Interviewer: The surface this nanobody covers on precorrin-8X methylmutase from Eubacteriales is a patchwork of loops, helices and a short strand. Numbering runs sequentially along each chain, not by an antibody scheme.

The target sequence: MRQHTLPADIERTSMQIISEELSQQKIELAPENAAVVRRVIHTTADFEYAHTLRFTQNAVQYGVDSLKRGNTIVTDTNMALAGISKPSLAALDATAQCFMADPQVAATAKRQGTTRAVASMQYAAQVCPNAIFAVGNAPTALLALCDLLEQNVLRPALVIAVPVGFVNVVESKEKVFSACLARNIPCIAAMGRKGGSTVAAAICNALLYTATGRLDPAARGWQG

The starting nanobody: DVQLVESGGGLVQAGGSLRLSCAASGFTFSSVAMYWGRQAPGKGREWVSGIITGSNMTAYASSVKGRFTISRDNAKNTLYLQMNNLKPEDTALYYCAKTHDKYSNTLYWGQGTQVTVSS

Predicted starting complex, target first:
């Protein structure tokens, strides 16, 4: 007897289990953020994200609208880039890029005595200062974004701040969230130690699936 | 202490109207998104309407769109739901809600007010 034979059927069943467990835990999600929160829970199997994800006001809608206009997503890792839906990007004439492996970034990092993470954010500020920035690994990338915001050379459409780790990770997320709030820049952060490149990609995909609506019926937002 | 107190429910004939109120206290009302939800007997709670920030950014469940209107009065710390053309399937306990803080994605709910729509 088959229970599930298609990826969409498995995802619908997983989303139903998630909704049932949220209900059992008496966790009811804000509707405007639910698509993002559920996608992260789906990817991680970790319900703590319902509490630790933080959103500036309208952050999801600003991200969705930006992608509908064909914006660029800049990731700090190739793993996050690889996890972002290419068909959804193509449907919106949007792009995604990671500059960590760019030879010019490597050369600049060596010349200036800094990291590739810092140099890649500086480069992104020159070539796509209004991009969506999705940081899943490097707290130094978040600190570099904070510096660039302070210098007024970067105005992202959205900052997704979800690095994972023990040292400087918590502090960098809080710093960039505060910097975004002070400058009216939309921000989504996973507070605490949890995060990762897969979380960054999951958030990007939740935004992309919302923006495209018709390309992933299993990723429709609020289940009501 | 945070409090959300709903009122204005009652018994109404199908096709009639009611206006629900939610008096809010213990937080900065104007800075958080506010919601209405409802729970019919034997069913889970469902979202009805939301007002994110400011009075002009609203959303509705498809079952109530065009019939229900959410609004807020930030000076009175009060959320409203105008319900028109009521149907028996609108019978439920109606709750107002807010996010736990303005950056949170989990909801804090009031105690609810009963709406009963007779045929």
């Amino acid at each position: 007897m088959r229970q599930h034979t298609l990826p969409a059927d498995i995802e619908r069943t997983s989303m139903q289990i998630i909704s049932e467990e949220l209900s059992q835990q008496k966790i009811e999600l804000a509707p405007e953020n639910a698509a993002v929160v559920r996608r992260v829970i789906h990817t991680t199997a970790d319900f703590e994200y319902a509490h630790t994800l933080r959103f500036t006001q309208n952050a999801v809608q600003y991200g969705v609208d930006s992608l509908k206009r064909g914006n660029t997503i800049v990731t700090d890792t190739n793993m996050a880039l690889a996890g972002i839906s290419k068909p959804s990007l193509a449907a919106l004439d949007a792009t995604a890029q990671c500059f960590m492996a760019d030879p010019q970034v490597a050369a600049t990092a060596k010349r200036q005595g800094t990291t590739r993470a810092v140099a890649s954010m500086q480069y992104a500020a020159q070539v796509c200062p209004n991009a969506i920035f999705a940081v899943g690994n490097a707290p130094t990338a978040l600190l570099a974004l904070c510096d660039l915001l302070e210098q007024n050379v970067l105005r992202p459409a959205l900052v997704i701040a979800v690095p994972v780790g023990f040292v400087n990770v918590v502090e960098s997320k809080e710093k960039v969230f505060s910097a975004c709030l002070a400058r009216n820049i939309p921000c989504i952060a996973a507070m605490g130690r949890k995060g990762g490149s897969t979380v960054a990609a999951a958030i990007c995909n939740a935004l992309l699936y919302t923006a495209t609506g018709r390309l992933d019926p299993a990723a429709r937002g609020w289940q009501g | 202490d945070v409090q959300l107190v709903e009122s204005g429910g009652g018994l109404v004939q199908a096709g009639g109207s009611l206006r629900l109120s939610c008096a809010a206290s213990g937080f900065t009302f104007s800075s958080v998104a506010m919601y209405w939800g409802r729970q019919a007997p034997g069913k889970g709670r469902e979202w009805v309407s939301g007002i994110i920030t400011g009075s002009n950014m609203t959303a509705y469940a498809s079952s109530v769109k065009g019939r229900f209107t959410i609004s807020r009065d930030n000076a009175k710390n009060t959320l409203y739901l105008q319900m028109n053309n009521l149907k028996p399937e609108d019978t439920a306990l109606y709750y107002c809600a807010k996010t736990h803080d303005k950056y949170s994605n989990t909801l804090y709910w009031g105690q609810g007010t009963q709406v009963t729509v007779s045929s």

How do the two meet?

Designer: Every structure and every effect on binding here comes from computed models of the complex, not from measurement. In the binder's CDR3, Tyr103, Asn105 and Leu107 form backbone hydrogen bonds with the target's Phe55, Ala30 and Glu28, respectively, while Asp101 makes a salt bridge to target Arg54. The binder's Tyr35 hydrogen-bonds to target Glu32, and its framework residues Arg45 and Trp109 both engage target Glu28.

Interviewer: What happens to binding in the D101N/T106K mutant?

Designer: It is predicted to go down, so the starting design stays. Asparagine removes the charge that binder Asp101 pairs with target Arg54, and lysine puts a long, charged chain where binder Thr106 rests against target Ala50. Either could hurt, but the mutant has no reliable modelled placement, and the two effects can't be separated.

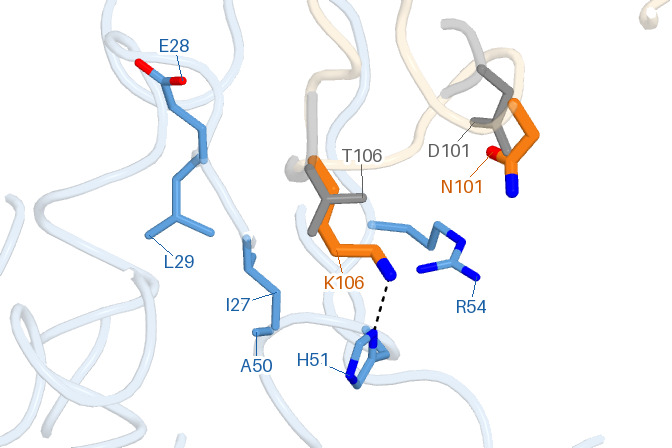
D101N/T106K near target Ile27, Glu28, Ala50, His51 and Arg54, with old side chains in gray, new ones in orange and target residues in blue. In every panel, a dashed line is a polar contact in that particular model; the text counts only contacts that most of the models share.

Interviewer: Is binding gained or reduced with S31R?

Designer: Reduced, in the prediction, so serine stays. The binder's Ser31, in CDR1, has a backbone hydrogen bond to target Gln57. With arginine, the nanobody's position becomes uncertain. The larger side chain may be hard to accommodate, though that contact alone doesn't explain the loss.

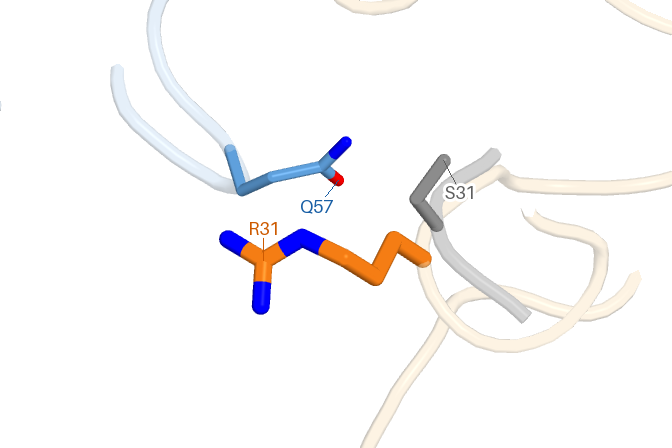
S31R beside target Gln57.

Interviewer: Say what T106E does to the interaction with the target.

Designer: It loosens the predicted interaction and is set aside. The binder's Thr106 lies against target Ala50, whereas glutamate yields no dependable arrangement of the complex. A negative charge plausibly suits neither that nonpolar contact nor the nearby target Glu28.

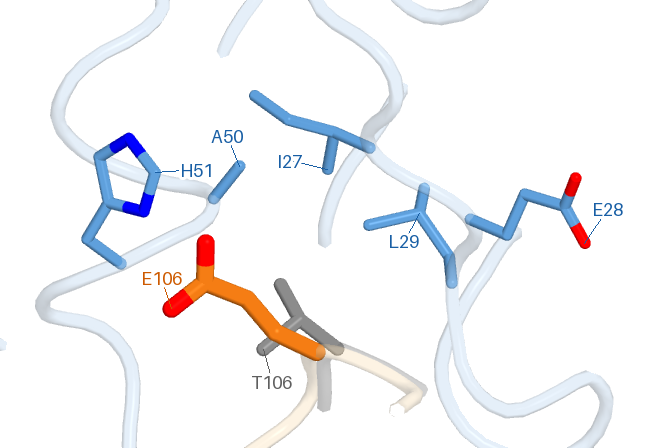
T106E among target Ile27, Glu28, Leu29, Ala50 and His51.

Interviewer: What happens to binding in the I52Q mutant?

Designer: It is expected to go up, making this the best design so far. In the binder's CDR2, Ile52 presses a hydrocarbon side chain against the target's charged Glu32. Glutamine instead forms a hydrogen bond with target Asn58. This polar patch may simply be a poor home for isoleucine.

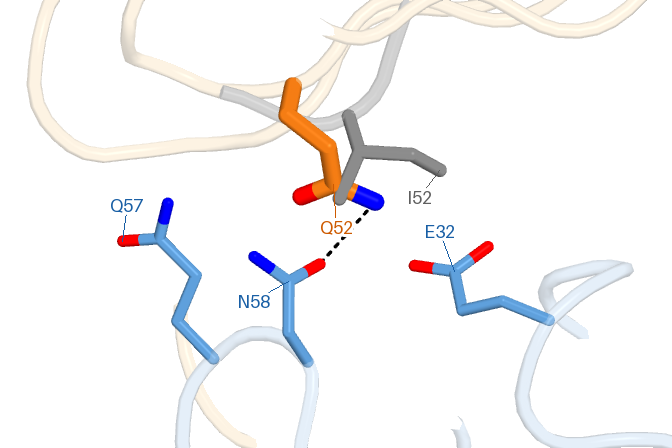
I52Q with target Glu32, Gln57 and Asn58.

Interviewer: Is binding gained or reduced when T106V is added?

Designer: Gained, as modelled, and it is carried forward with I52Q. In this background the binder's Thr106 only grazes target Ile27, Glu28, Ala50 and His51, while valine settles against Ile27. Valine has nearly the same shape as threonine, with a methyl in place of the hydroxyl, which suggests that this spot prefers a compact nonpolar group.

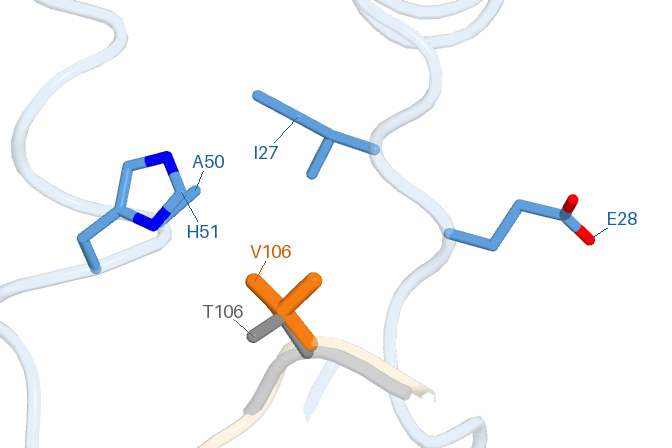
T106V with target Ile27, Glu28, Ala50 and His51.

Interviewer: Say what D101E does to the interaction.

Designer: Nothing notable; the predicted interaction holds, and the best design so far keeps aspartate. Either acid at binder position 101 forms the salt bridge with target Arg54, so the extra methylene seems to make little difference.

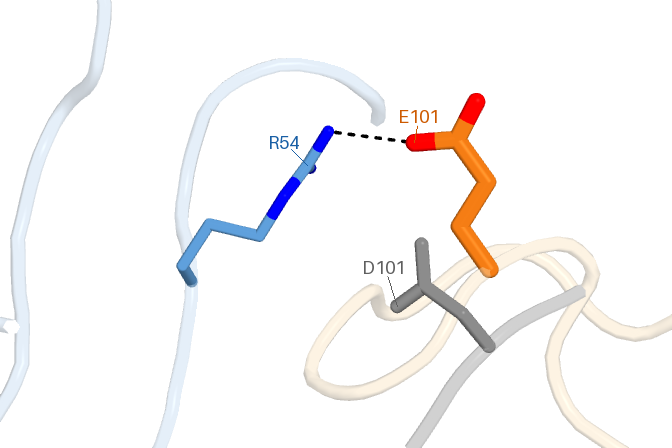
D101E beside target Arg54.

Interviewer: What happens to binding in the A59L mutant?

Designer: Predicted binding goes up, and A59L joins I52Q and T106V. The binder's Ala59, in CDR2, has no consistent contact with the target, but leucine reaches target Pro31 and Glu32. Binder Gln52 also gains a hydrogen bond to that glutamate. The longer side chain probably fills unused space and may help position the neighbouring residues.

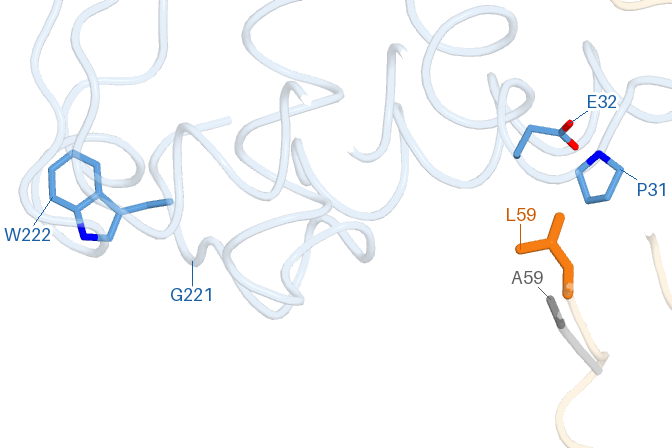
A59L with target Pro31, Glu32, Gly221 and Trp222.

Interviewer: Is binding gained or reduced with L107W?

Designer: Greatly reduced, by prediction, so leucine stays. The binder's Leu107 lies along target Glu28, Leu29 and Ala30 and pairs its backbone with that of Glu28. Tryptophan leaves no trustworthy model of the complex. Its double ring may be too bulky for such a close approach.

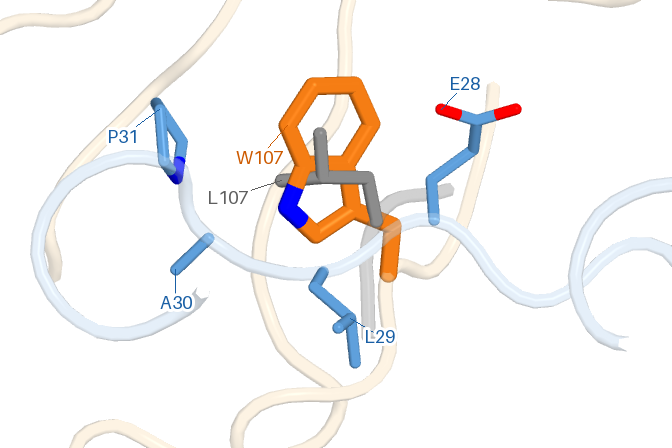
L107W with target Glu28, Leu29, Ala30 and Pro31.

Interviewer: Say what L107I does to the interaction.

Designer: It loosens the modelled interaction sharply and isn't kept. Isoleucine retains the backbone bond to target Glu28 and touches the same three residues, so the contacts don't explain the drop. Since the two side chains are isomers, I infer that shape matters here: isoleucine branches right next to the backbone, and leucine one carbon farther out.

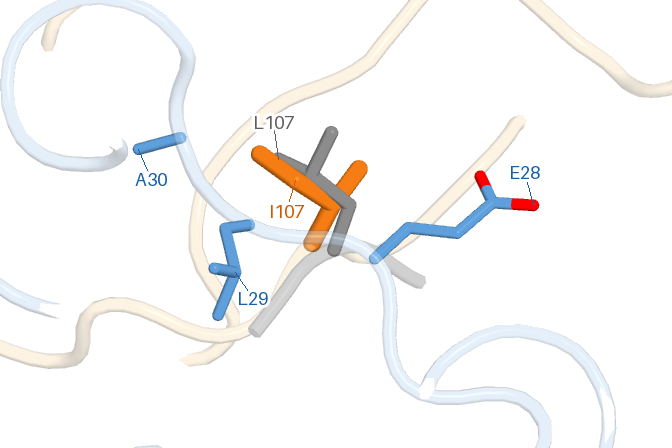
L107I with target Glu28, Leu29 and Ala30.

Interviewer: What happens to binding in the V106L mutant?

Designer: It is predicted to fall a long way, so valine remains. In the best design so far, binder Val106 sits against target Ile27 and Ala50. Leucine keeps Ala50 but trades Ile27 for target His51. Being nonpolar is apparently not enough, and the longer chain may fit this space less well.

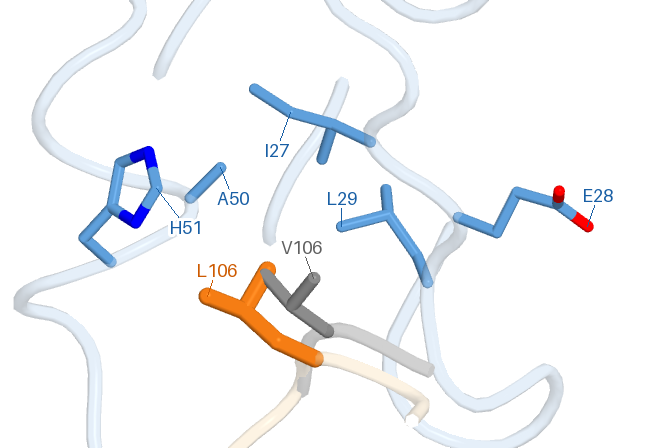
V106L among target Ile27, Glu28, Leu29, Ala50 and His51.

Interviewer: Is binding gained or reduced with V32Y/D101E?

Designer: Gained, in the prediction, and both substitutions enter the best design so far. Binder position 32, in CDR1, makes no lasting target contact as either valine or tyrosine. At binder position 101, the salt bridge to target Arg54 gives way to a glancing touch, while binder Ser104 now leans on that arginine. These contacts don't clearly account for the gain. D101E alone is about neutral in a background without A59L, and V32Y has no single mutant, so the credit belongs to the pair.

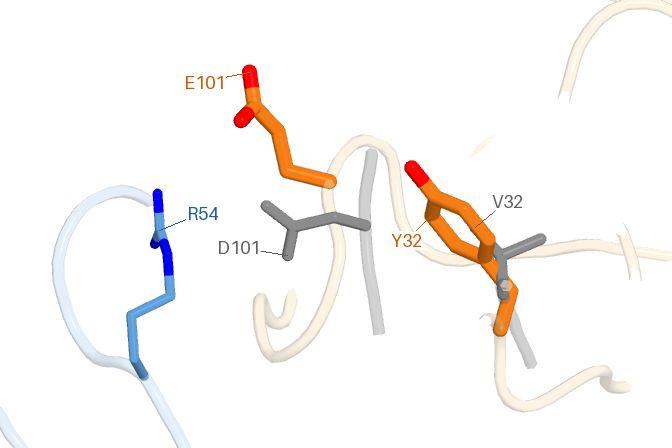
V32Y/D101E with target Arg54.

Interviewer: Say what G54H/N105G does to the interaction.

Designer: It loosens the predicted interaction severely, and neither substitution is kept. The binder's Gly54, in CDR2, only brushes target Gln57. Binder Asn105 is far more involved: it hydrogen-bonds to target Asn33 and the backbones of Ala30 and Leu53, and rests against target Val37 and Phe55. The mutant can't be placed with confidence. Losing the asparagine side chain is a plausible cause, but the added histidine could also contribute.

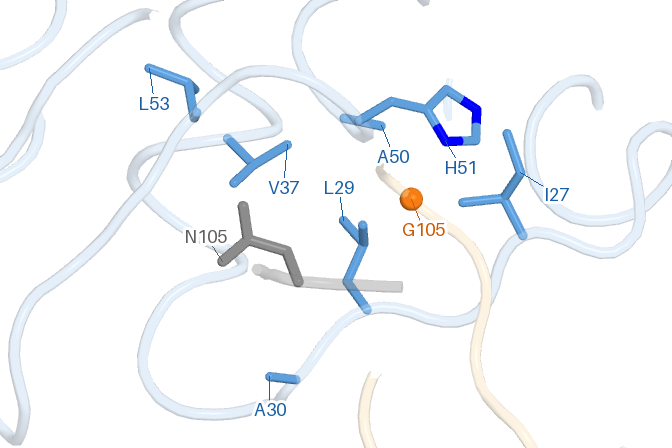
N105G, with the mutant laid onto the earlier design's pose, near target Ala30, Val37, Ala50 and Leu53.

Interviewer: What happens to binding with L107I now that V32Y/D101E is present?

Designer: It is computed to go down here too, so leucine stays. Isoleucine again preserves the contacts with target Glu28, Leu29 and Ala30, but binder Tyr35 loses its packing against Ala30. The altered branching may shift the surrounding interface a little.

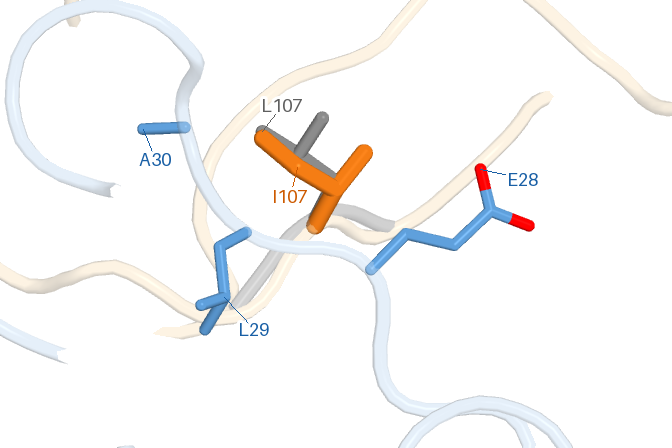
L107I alongside target Glu28, Leu29 and Ala30.

Interviewer: Is binding gained or reduced with T58G?

Designer: Reduced, as modelled, and threonine is retained. The binder's Thr58, in CDR2, just skims target Gln223, and glycine makes no regular contact. The clearer changes are next door, where binder Met57 loses its packing against target Asn58, and binder Leu59 against target Glu32. Glycine's flexibility may unsettle the segment that holds them in place.

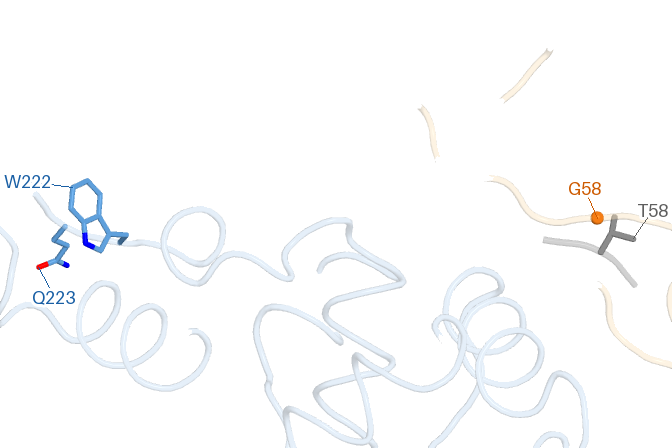
T58G near target Trp222 and Gln223.

Interviewer: Say what Q52G does to the interaction.

Designer: Nothing notable; it is predicted to hold, and glutamine stays. The binder's Gln52 hydrogen-bonds to target Glu32 and lies against target Gln57, whereas glycine hardly reaches Gln57. Since those contacts appear dispensable here, the benefit of I52Q may owe more to removing isoleucine than to adding a hydrogen bond.

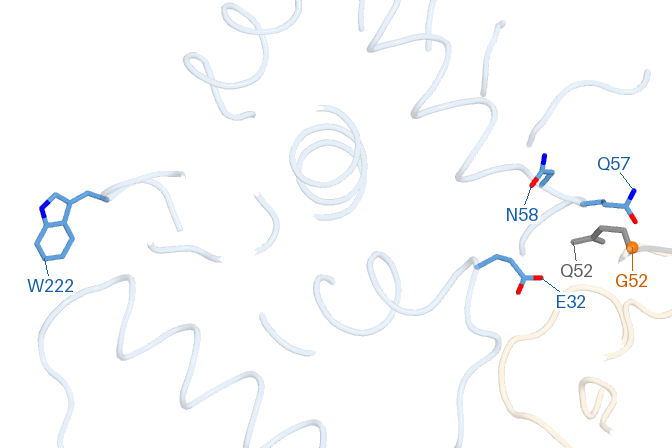
Q52G with target Glu32, Gln57, Asn58 and Trp222.

Interviewer: Which design ranks highest overall?

Designer: The V32Y/I52Q/A59L/D101E/T106V mutant. Its predicted binding is far better than the starting design's, and its interface is modelled with confidence.

Its sequence: DVQLVESGGGLVQAGGSLRLSCAASGFTFSSYAMYWGRQAPGKGREWVSGIQTGSNMTLYASSVKGRFTISRDNAKNTLYLQMNNLKPEDTALYYCAKTHEKYSNVLYWGQGTQVTVSS

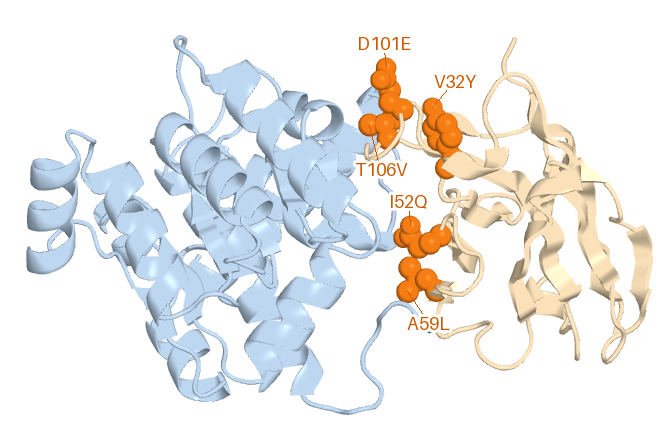
The whole final complex, with the target in pale blue, the binder in pale orange and the side chains that differ from the start as orange spheres.

Interviewer: What does this target want from a binder?

Designer: The predictions favor a CDR3 that pairs with the target's backbone and fits its side chains closely. Binder Tyr103 bonds to the backbone of target Phe55 and lies against that residue, Arg54, Phe177 and Leu181. Binder Asn105 supplies a small polar side chain that links several target segments. Position 106 does best with compact, nonpolar valine, and position 107 with leucine.

Around that core, binder Arg45 and Trp109 hold target Glu28, binder Tyr35 bonds to target Glu32, and binder Trp47 covers target Pro31. Their roles, like that of Tyr103, rest on modelled contacts alone. In CDR2, the predictions favor leucine at 59, reaching target Glu32 and Trp222, with threonine beside it at 58 and either glutamine or glycine at 52. Binder Tyr32 and Glu101 are favored as a pair.

On the binder, they argue against glutamate or leucine at 106, tryptophan or isoleucine at 107, arginine at 31, isoleucine at 52 and glycine at 58, as well as the combinations D101N/T106K and G54H/N105G. The models leave room for added packing at position 59, but at 106 and 107 even a conservative substitution can cost a great deal of predicted binding.